Mutating a nanobody against a four-helix bundle protein

The target, a four-helix bundle protein from Pirellulaceae: MRTLSHESLTVYQRSIEFVAWASGLCEANQRITGEIQGQFKRAFISIPLNIAEGSGKQSGKDQCRFYDMARGSALECGACLDVMIAMQLLSPETIRPGKALLIEIVAMLTALAKSVAPNQTREDSESYNSPQ

The starting binder, a nanobody of 119 residues: EVQLVESGGGVVQPGGSLRLSCAASGSFSSNNVPAWYRQAPGKQRELVALISRTGRTSSADSVKGRFTISRVNAKDTVYLQMNSLRPEDTALYYCYMFTFDGYYFSGYWGQGTLVTVSS

Here is the predicted structure of the unmutated complex.
Amino acid sequence: MRTLSHESLTVYQRSIEFVAWASGLCEANQRITGEIQGQFKRAFISIPLNIAEGSGKQSGKDQCRFYDMARGSALECGACLDVMIAMQLLSPETIRPGKALLIEIVAMLTALAKSVAPNQTREDSESYNSPQ
Amino acid sequence: EVQLVESGGGVVQPGGSLRLSCAASGSFSSNNVPAWYRQAPGKQRELVALISRTGRTSSADSVKGRFTISRVNAKDTVYLQMNSLRPEDTALYYCYMFTFDGYYFSGYWGQGTLVTVSS
Repeated sequence: MRTLSHESLTVYQRSIEFVAWASGLCEANQRITGEIQGQFKRAFISIPLNIAEGSGKQSGKDQCRFYDMARGSALECGACLDVMIAMQLLSPETIRPGKALLIEIVAMLTALAKSVAPNQTREDSESYNSPQ
Repeated sequence: EVQLVESGGGVVQPGGSLRLSCAASGSFSSNNVPAWYRQAPGKQRELVALISRTGRTSSADSVKGRFTISRVNAKDTVYLQMNSLRPEDTALYYCYMFTFDGYYFSGYWGQGTLVTVSS
């Protein structure tokens, strides 16, 4: 069976795993309500959607922009979890599987964005004064 | 719409084993992520394990090495093999299925099956 190009990306698969985990967390904990719930849901849905959109762009600049947006959404999910711990809705133990997925997702998106970025990977050879 | 029916719960001695089954029926996307949750008396429902479409699993720390989630897509069935059971594993175990059916994400719950670990 044919699949869409983003479906084979490891980071997309991980983002779907995170969405499944996060959706279940919200449904299992009825005290997660209101604005924090809304912000968390919008953020976790945005991760796979931005990955899919980036994988469909023709230019590396456009791809990089969407992969960066997905990474931003993943970081926002991490912040939402921290806020919910501070609100005493969740414990660090409860969020550990989701946090582990987010760490992987952020690392993969960082590498993916760098791999498609124009003029910042292999084509800028004139000056190497960057702080490496 | 998806209906989930759990089975396989019961009473077992500490150190024993049980295998839970969750049969899914209805119209749903092959792009789904089943999971098992549990709820002990007086506690919030918590994740036990989930399994991706490609078979990758994630489990709660408290059950790693003892519980294994698996799926048989041809039968639309999800399993939880529970080994080395402890009294603290006593809970109502729920099947959960996350689905993506076109443009919508949906979550479905079963009714639960009771597991009691006691002498």

The site is mostly helical. Around the target's Val19, Ala20, Ser23 and Gly24, small side chains leave room for the binder's Val33, Tyr96 and Phe98. The binder's CDR2 loop faces the target's Arg14, Glu17 and Trp21, while its framework reaches Glu27, Ala28, Asn29 and Arg96. Residues are numbered sequentially along each chain, not by an antibody scheme.

Every structure and binding effect described here is predicted by computation, not measured. Each mutant is made from the best design so far, called the baseline, and compared with it. Mutations are always in the binder.

The first mutant, Arg56Asn in CDR2, comes out behind in the prediction. Arg56 forms salt bridges with the target's Glu17 and Glu104, although it also lies near the positively charged Arg14. The shorter, neutral asparagine only grazes Arg14 and Glu17. The binder's Ser52 gains a hydrogen bond to Glu17, but this apparently does not make up for the salt bridges, and arginine stays.

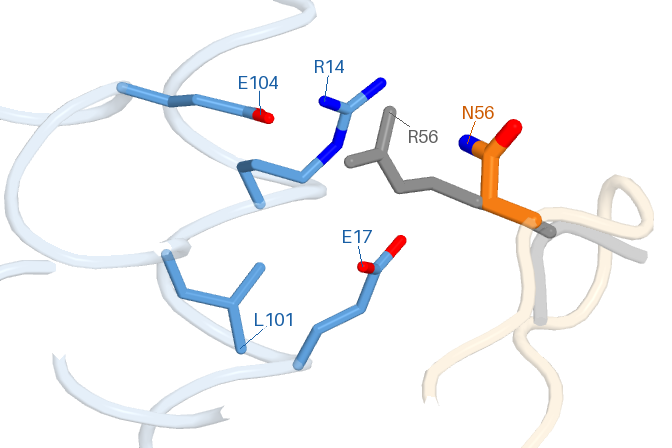
Arg56Asn beside the target's Arg14, Glu17, Leu101 and Glu104, with the old side chain in gray, the new one in orange and target residues in blue. In every panel, a dashed line is a polar contact in that particular model; the description keeps to bonds found in a majority of the models.

With Ser58Pro in CDR2 and Tyr103Arg in CDR3, predicted binding is much weaker. Ser58 only brushes the target's Pro97, and Tyr103 has no lasting contact. The mutant cannot be placed reliably on the target, so there are no new contacts to read, and this pair alone cannot show which mutation is responsible.

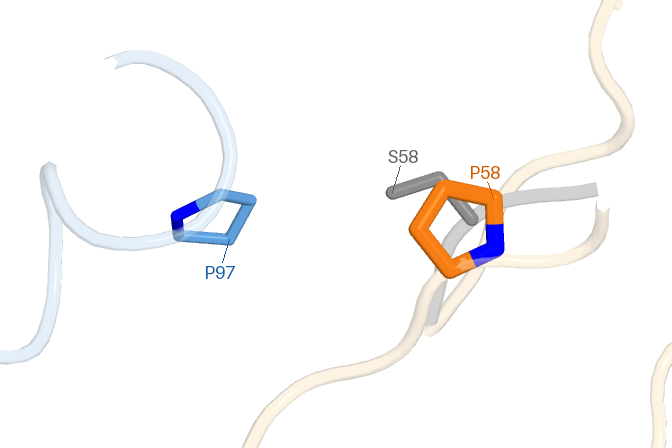
Ser58Pro shown with the target's Pro97.

Thr54Leu, in CDR2, leaves predicted binding about the same. Threonine and leucine both just skim the target's Gln13, so the extra hydrophobic bulk seems to find nothing to cover. The baseline keeps its threonine.

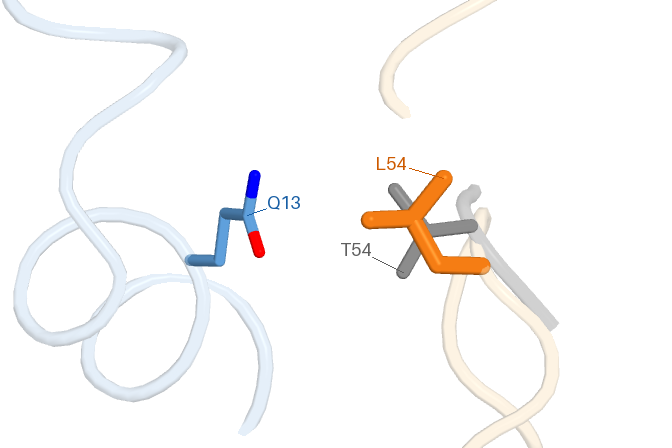
Thr54Leu shown with the target's Gln13.

Combining Ser52Asn and Arg53His in CDR2 is expected to reduce affinity. Ser52 rests against the target's Glu17, and asparagine adds a hydrogen bond to that contact. Arg53 hardly reaches the target's Glu7, whereas histidine settles against Gln13. The binder's Leu50 also picks up Glu17. These gains do not explain the outcome, and they show why added contacts need not mean a better design. Neither mutation is kept.

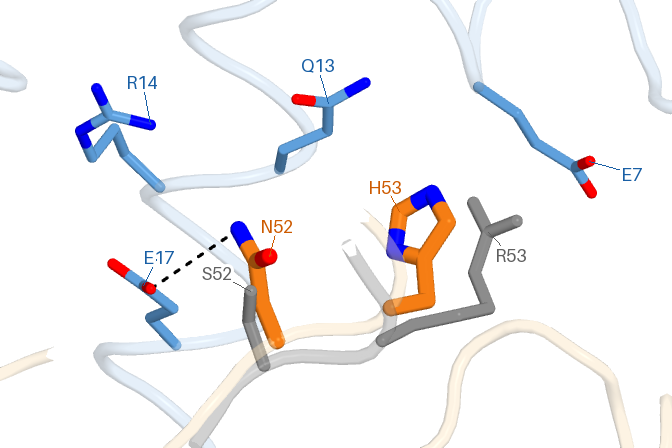
Ser52Asn and Arg53His with the target's Glu7, Gln13, Arg14 and Glu17.

A mutant pairing Arg56Asn with Asp101Ala in CDR3 is predicted to bind more weakly. The salt bridges to the target's Glu17 and Glu104 disappear again. Neither aspartate nor alanine at binder position 101 holds a contact, though the binder's Tyr103 now meets the target's Leu49. The result resembles Arg56Asn alone, so the alanine offers no evident rescue.

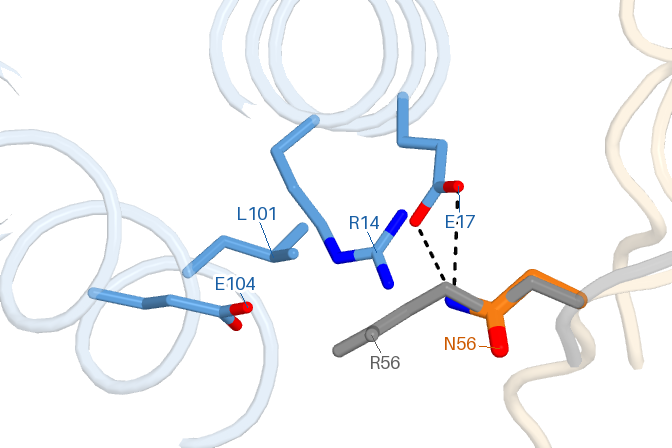
Arg56Asn with the target's Arg14, Glu17, Leu101 and Glu104.

Val33Met in CDR1 together with Phe98Tyr in CDR3 falls far behind in the prediction. In the baseline, both residues touch the target's Ala20, and Phe98 also covers Val19 and Ser23. No dependable binding arrangement emerges for the mutant. A longer side chain and an added hydroxyl could crowd this closely fitted patch, but their effects cannot be separated.

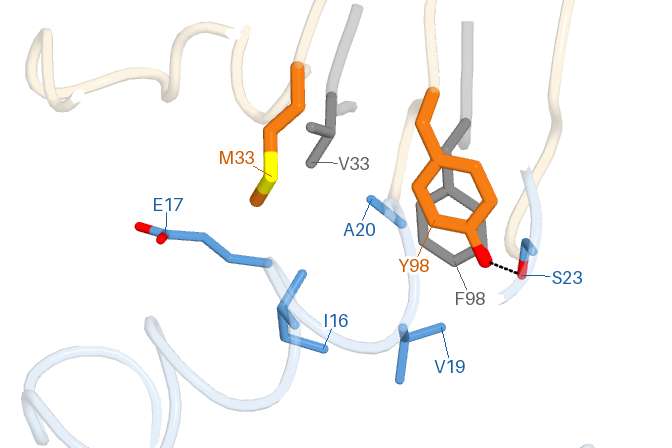
Phe98Tyr and Val33Met with the target's Ile16, Glu17, Val19, Ala20 and Ser23.

Ser58Pro on its own is expected to reduce affinity sharply. Once more the model finds no convincing placement, so proline is enough to reproduce the result of its earlier pairing with Tyr103Arg. Serine's faint contact with the target's Pro97 can hardly account for this. More likely, proline, which restricts the backbone and lacks an amide hydrogen, disturbs the strand leading out of CDR2.

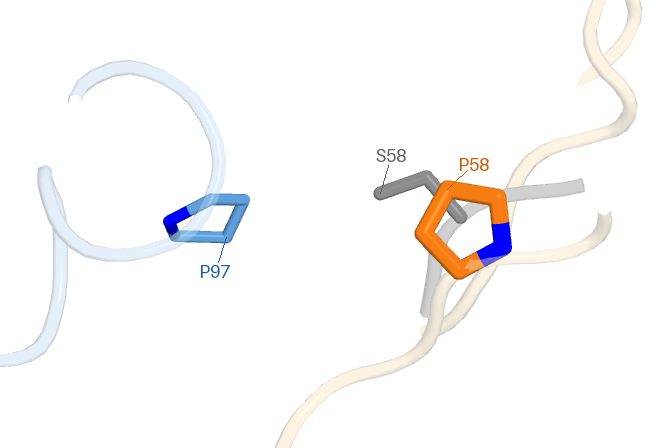
Ser58Pro and the target's Pro97.

Phe100Trp with Tyr103Arg, both in CDR3, comes out ahead in the prediction. Phe100 has no persistent contact, but the larger tryptophan lies against the target's Ile16, Pro48 and Leu49 and forms a hydrogen bond with Tyr12. This suits an indole, which combines a broad nonpolar face with an NH donor. The binder's Phe105 also gains contact with the target's Ser23. Arg103, like the tyrosine it replaces, stays out of steady contact. The contacts point to tryptophan, although it is not tested alone, and both mutations enter the baseline.

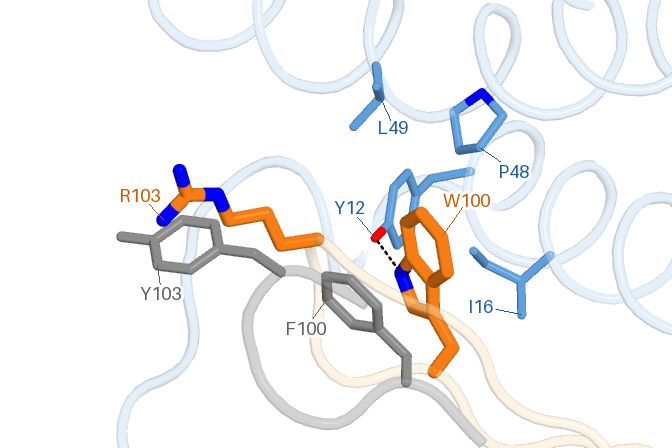
Phe100Trp and Tyr103Arg with the target's Tyr12, Ile16, Pro48 and Leu49.

On this new baseline, Arg56Asn makes predicted binding much weaker. The salt bridges to the target's Glu17 and Glu104 are lost, and CDR3 contacts shift too: Trp100 leaves the target's Ile16, while Phe105 trades Ser23 and Phe44 for Val19. The binder's Leu47 gains the target's Pro97, and its Tyr96 bonds to the backbone of Gly24, without making good the loss. Arg56 may therefore help seat the whole binder, and it is retained.

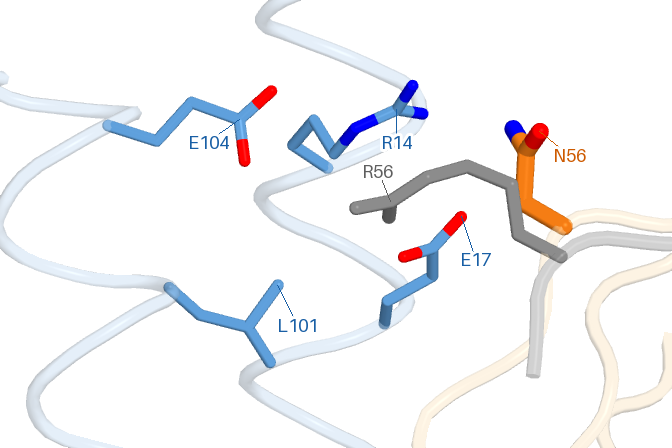
Arg56Asn among the target's Arg14, Glu17, Leu101 and Glu104.

The mutant carrying Leu50Asp in CDR2 and Phe98Leu in CDR3 is predicted to bind far more weakly. Leu50 normally leans on the target's Trp21, and Phe98 spans Val19, Ala20 and Ser23. The mutant's position on the target is uncertain. A charge beside the tryptophan ring and the loss of a flat aromatic surface are both plausible costs, and either or both could be responsible.

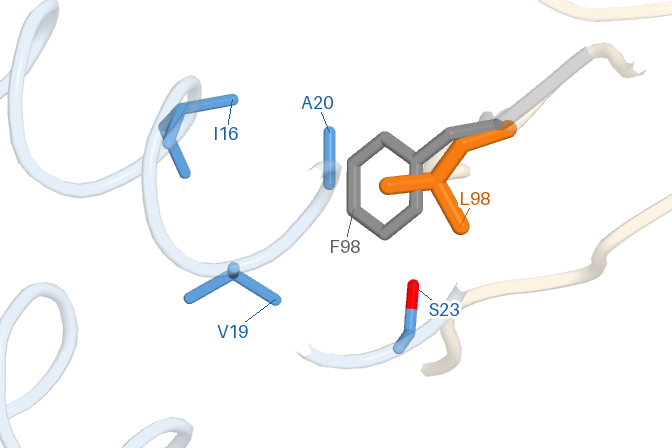
Phe98Leu, laid onto the baseline's pose, with the target's Ile16, Val19, Ala20 and Ser23.

Predicted binding is also much weaker with Tyr96Leu and Phe98His in CDR3. Tyr96 lies over the target's Gly24, where the absence of a side chain lets a ring approach the helix closely, but leucine only grazes Gly24 and Glu27. The smaller, more polar His98 keeps Ala20 and loses Val19 and Ser23. The binder's Phe105 moves from the target's Phe44 and Ile45 to Val19 and Ala20, and Trp100 picks up Ile45. The loop appears to rearrange around a less well covered center, and the pair is dropped.

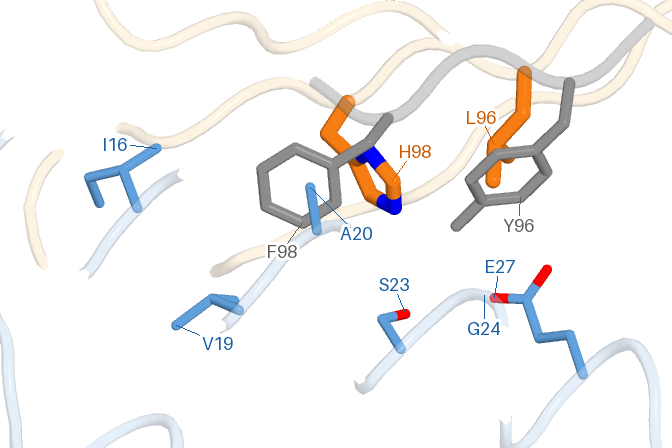
Phe98His and Tyr96Leu with the target's Ile16, Val19, Ala20, Ser23, Gly24 and Glu27.

Gly107Thr, in CDR3, is expected to enhance affinity greatly. Glycine scarcely reaches the target's Glu27, whereas threonine sits against it and forms a hydrogen bond, a natural role for a hydroxyl beside a carboxylate. The binder's Tyr96 also gains hydrogen bonds to the target backbone at Ala20 and Gly24. Replacing flexible glycine with a branched residue may steady the loop as well. This single mutation accounts for the gain and joins the baseline.

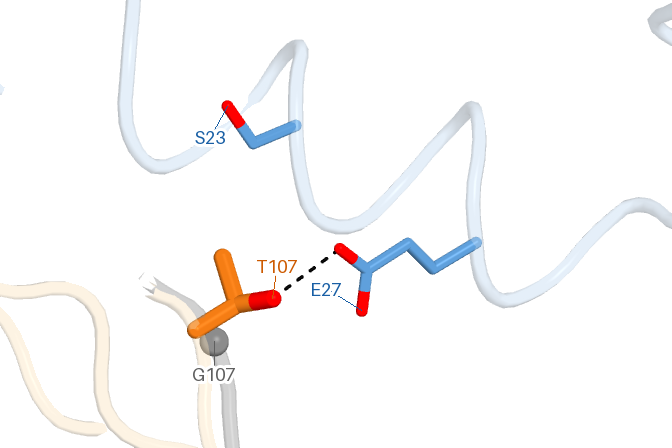
Gly107Thr with the target's Ser23 and Glu27.

Arg56Tyr in CDR2 with Phe98Trp in CDR3 lands far behind in the prediction. Tyr56 touches the target's Arg14, Glu17 and Leu101 but cannot form salt bridges, and the binder's Ser52 again bonds to Glu17. Trp98 keeps the target's Val19 and Ala20, adds Ile16 and forms a hydrogen bond with Ser23. Meanwhile, Trp100 loses its bond to the target's Tyr12 and its contact with Pro48, and Phe105 loses Phe44. The missing charge and crowding by the larger ring may both contribute, and neither mutation is carried forward.

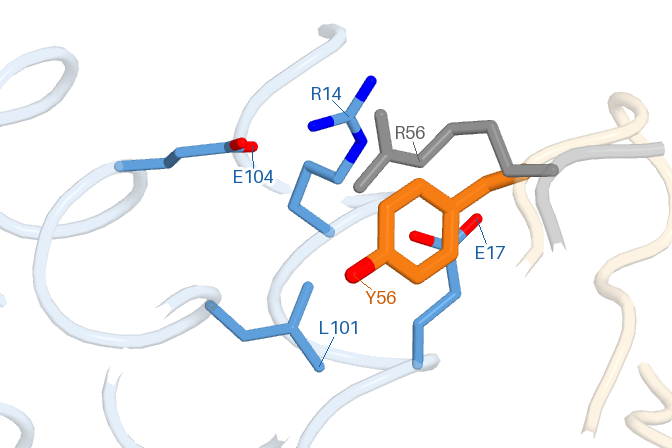
Arg56Tyr with the target's Arg14, Glu17, Leu101 and Glu104.

Thr54Leu on the current baseline leaves the prediction essentially unchanged. Threonine's slight touch on the target's Gln13 gives way to no consistent contact, which fits a position at the rim of the interface. Threonine remains.

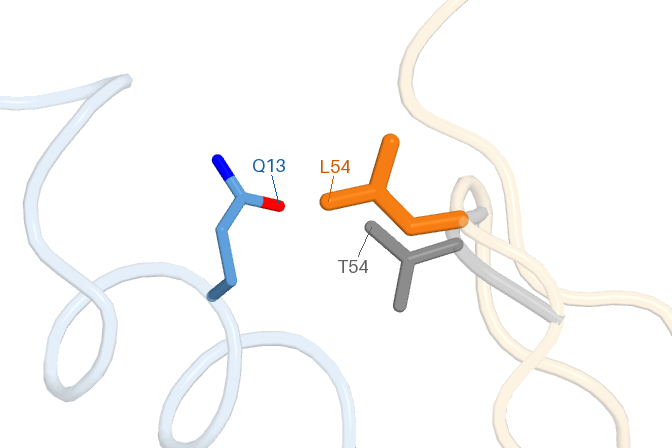
Thr54Leu and the target's Gln13.

With Leu50Pro in CDR2 and Tyr96Val in CDR3, the binder is predicted to bind much more weakly. The mutations remove the leucine that meets the target's Trp21 and the tyrosine that bonds to the backbone at Ala20 and Gly24. No trustworthy model of the complex results. Proline may distort its strand, and valine lacks tyrosine's reach and hydroxyl, but the pair does not reveal which matters more.

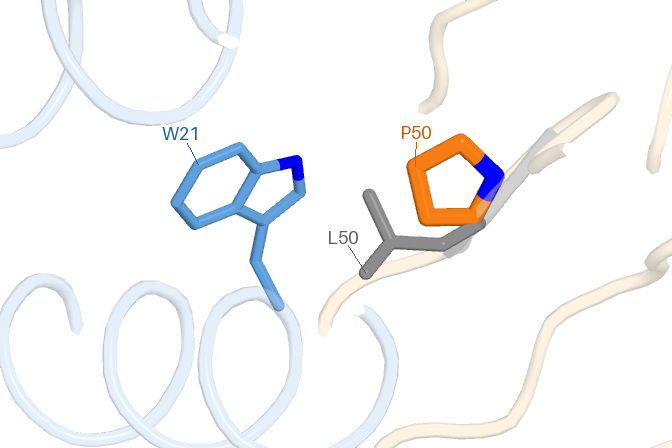
Leu50Pro, laid onto the baseline's pose, with the target's Trp21.

The best design overall carries Phe100Trp, Tyr103Arg and Gly107Thr. It comes out far ahead of the starting nanobody in the prediction, and its interface is modelled with confidence.

Its sequence: EVQLVESGGGVVQPGGSLRLSCAASGSFSSNNVPAWYRQAPGKQRELVALISRTGRTSSADSVKGRFTISRVNAKDTVYLQMNSLRPEDTALYYCYMFTWDGRYFSTYWGQGTLVTVSS

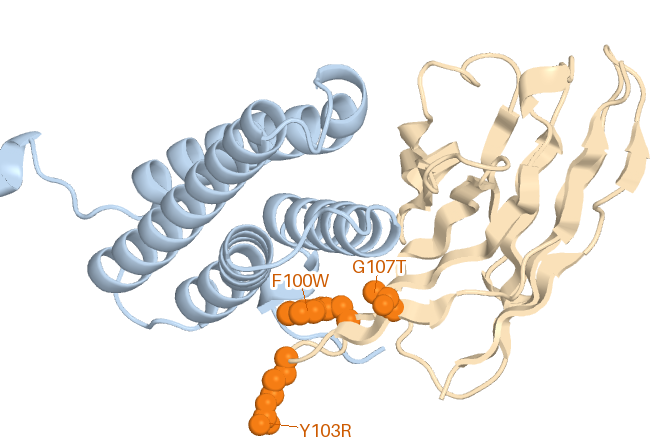
The final complex, with the target in pale blue, the binder in pale orange and the side chains that differ from the start as orange spheres.

For this target, the predictions favor an aromatic CDR3 with well placed hydrogen bond donors. Tyr96 and Phe98 cover the target helix from Val19 to Gly24, Trp100 reaches the patch around Tyr12, Ile16, Pro48 and Leu49, and Phe105 meets Phe44 and Ile45. Threonine at binder position 107 joins Trp109 in bonding to the target's Glu27. In CDR2, the predictions favor a long, positive side chain at position 56 for the target's Glu17 and Glu104, and they support keeping the hydrophobic Leu50 against Trp21. The framework residues Tyr37, Gln44, Arg45 and Asp61 add contacts but are untested.

The predictions argue against proline at binder position 58 and against giving up the charge of Arg56, while leucine at position 54 brings nothing. Every mutant that alters Val33, Leu50, Tyr96 or Phe98 falls far behind, though always with two mutations at once, so their individual importance remains an inference. The favored changes build on CDR3 positions that start with little or no contact and leave the central side chains in place.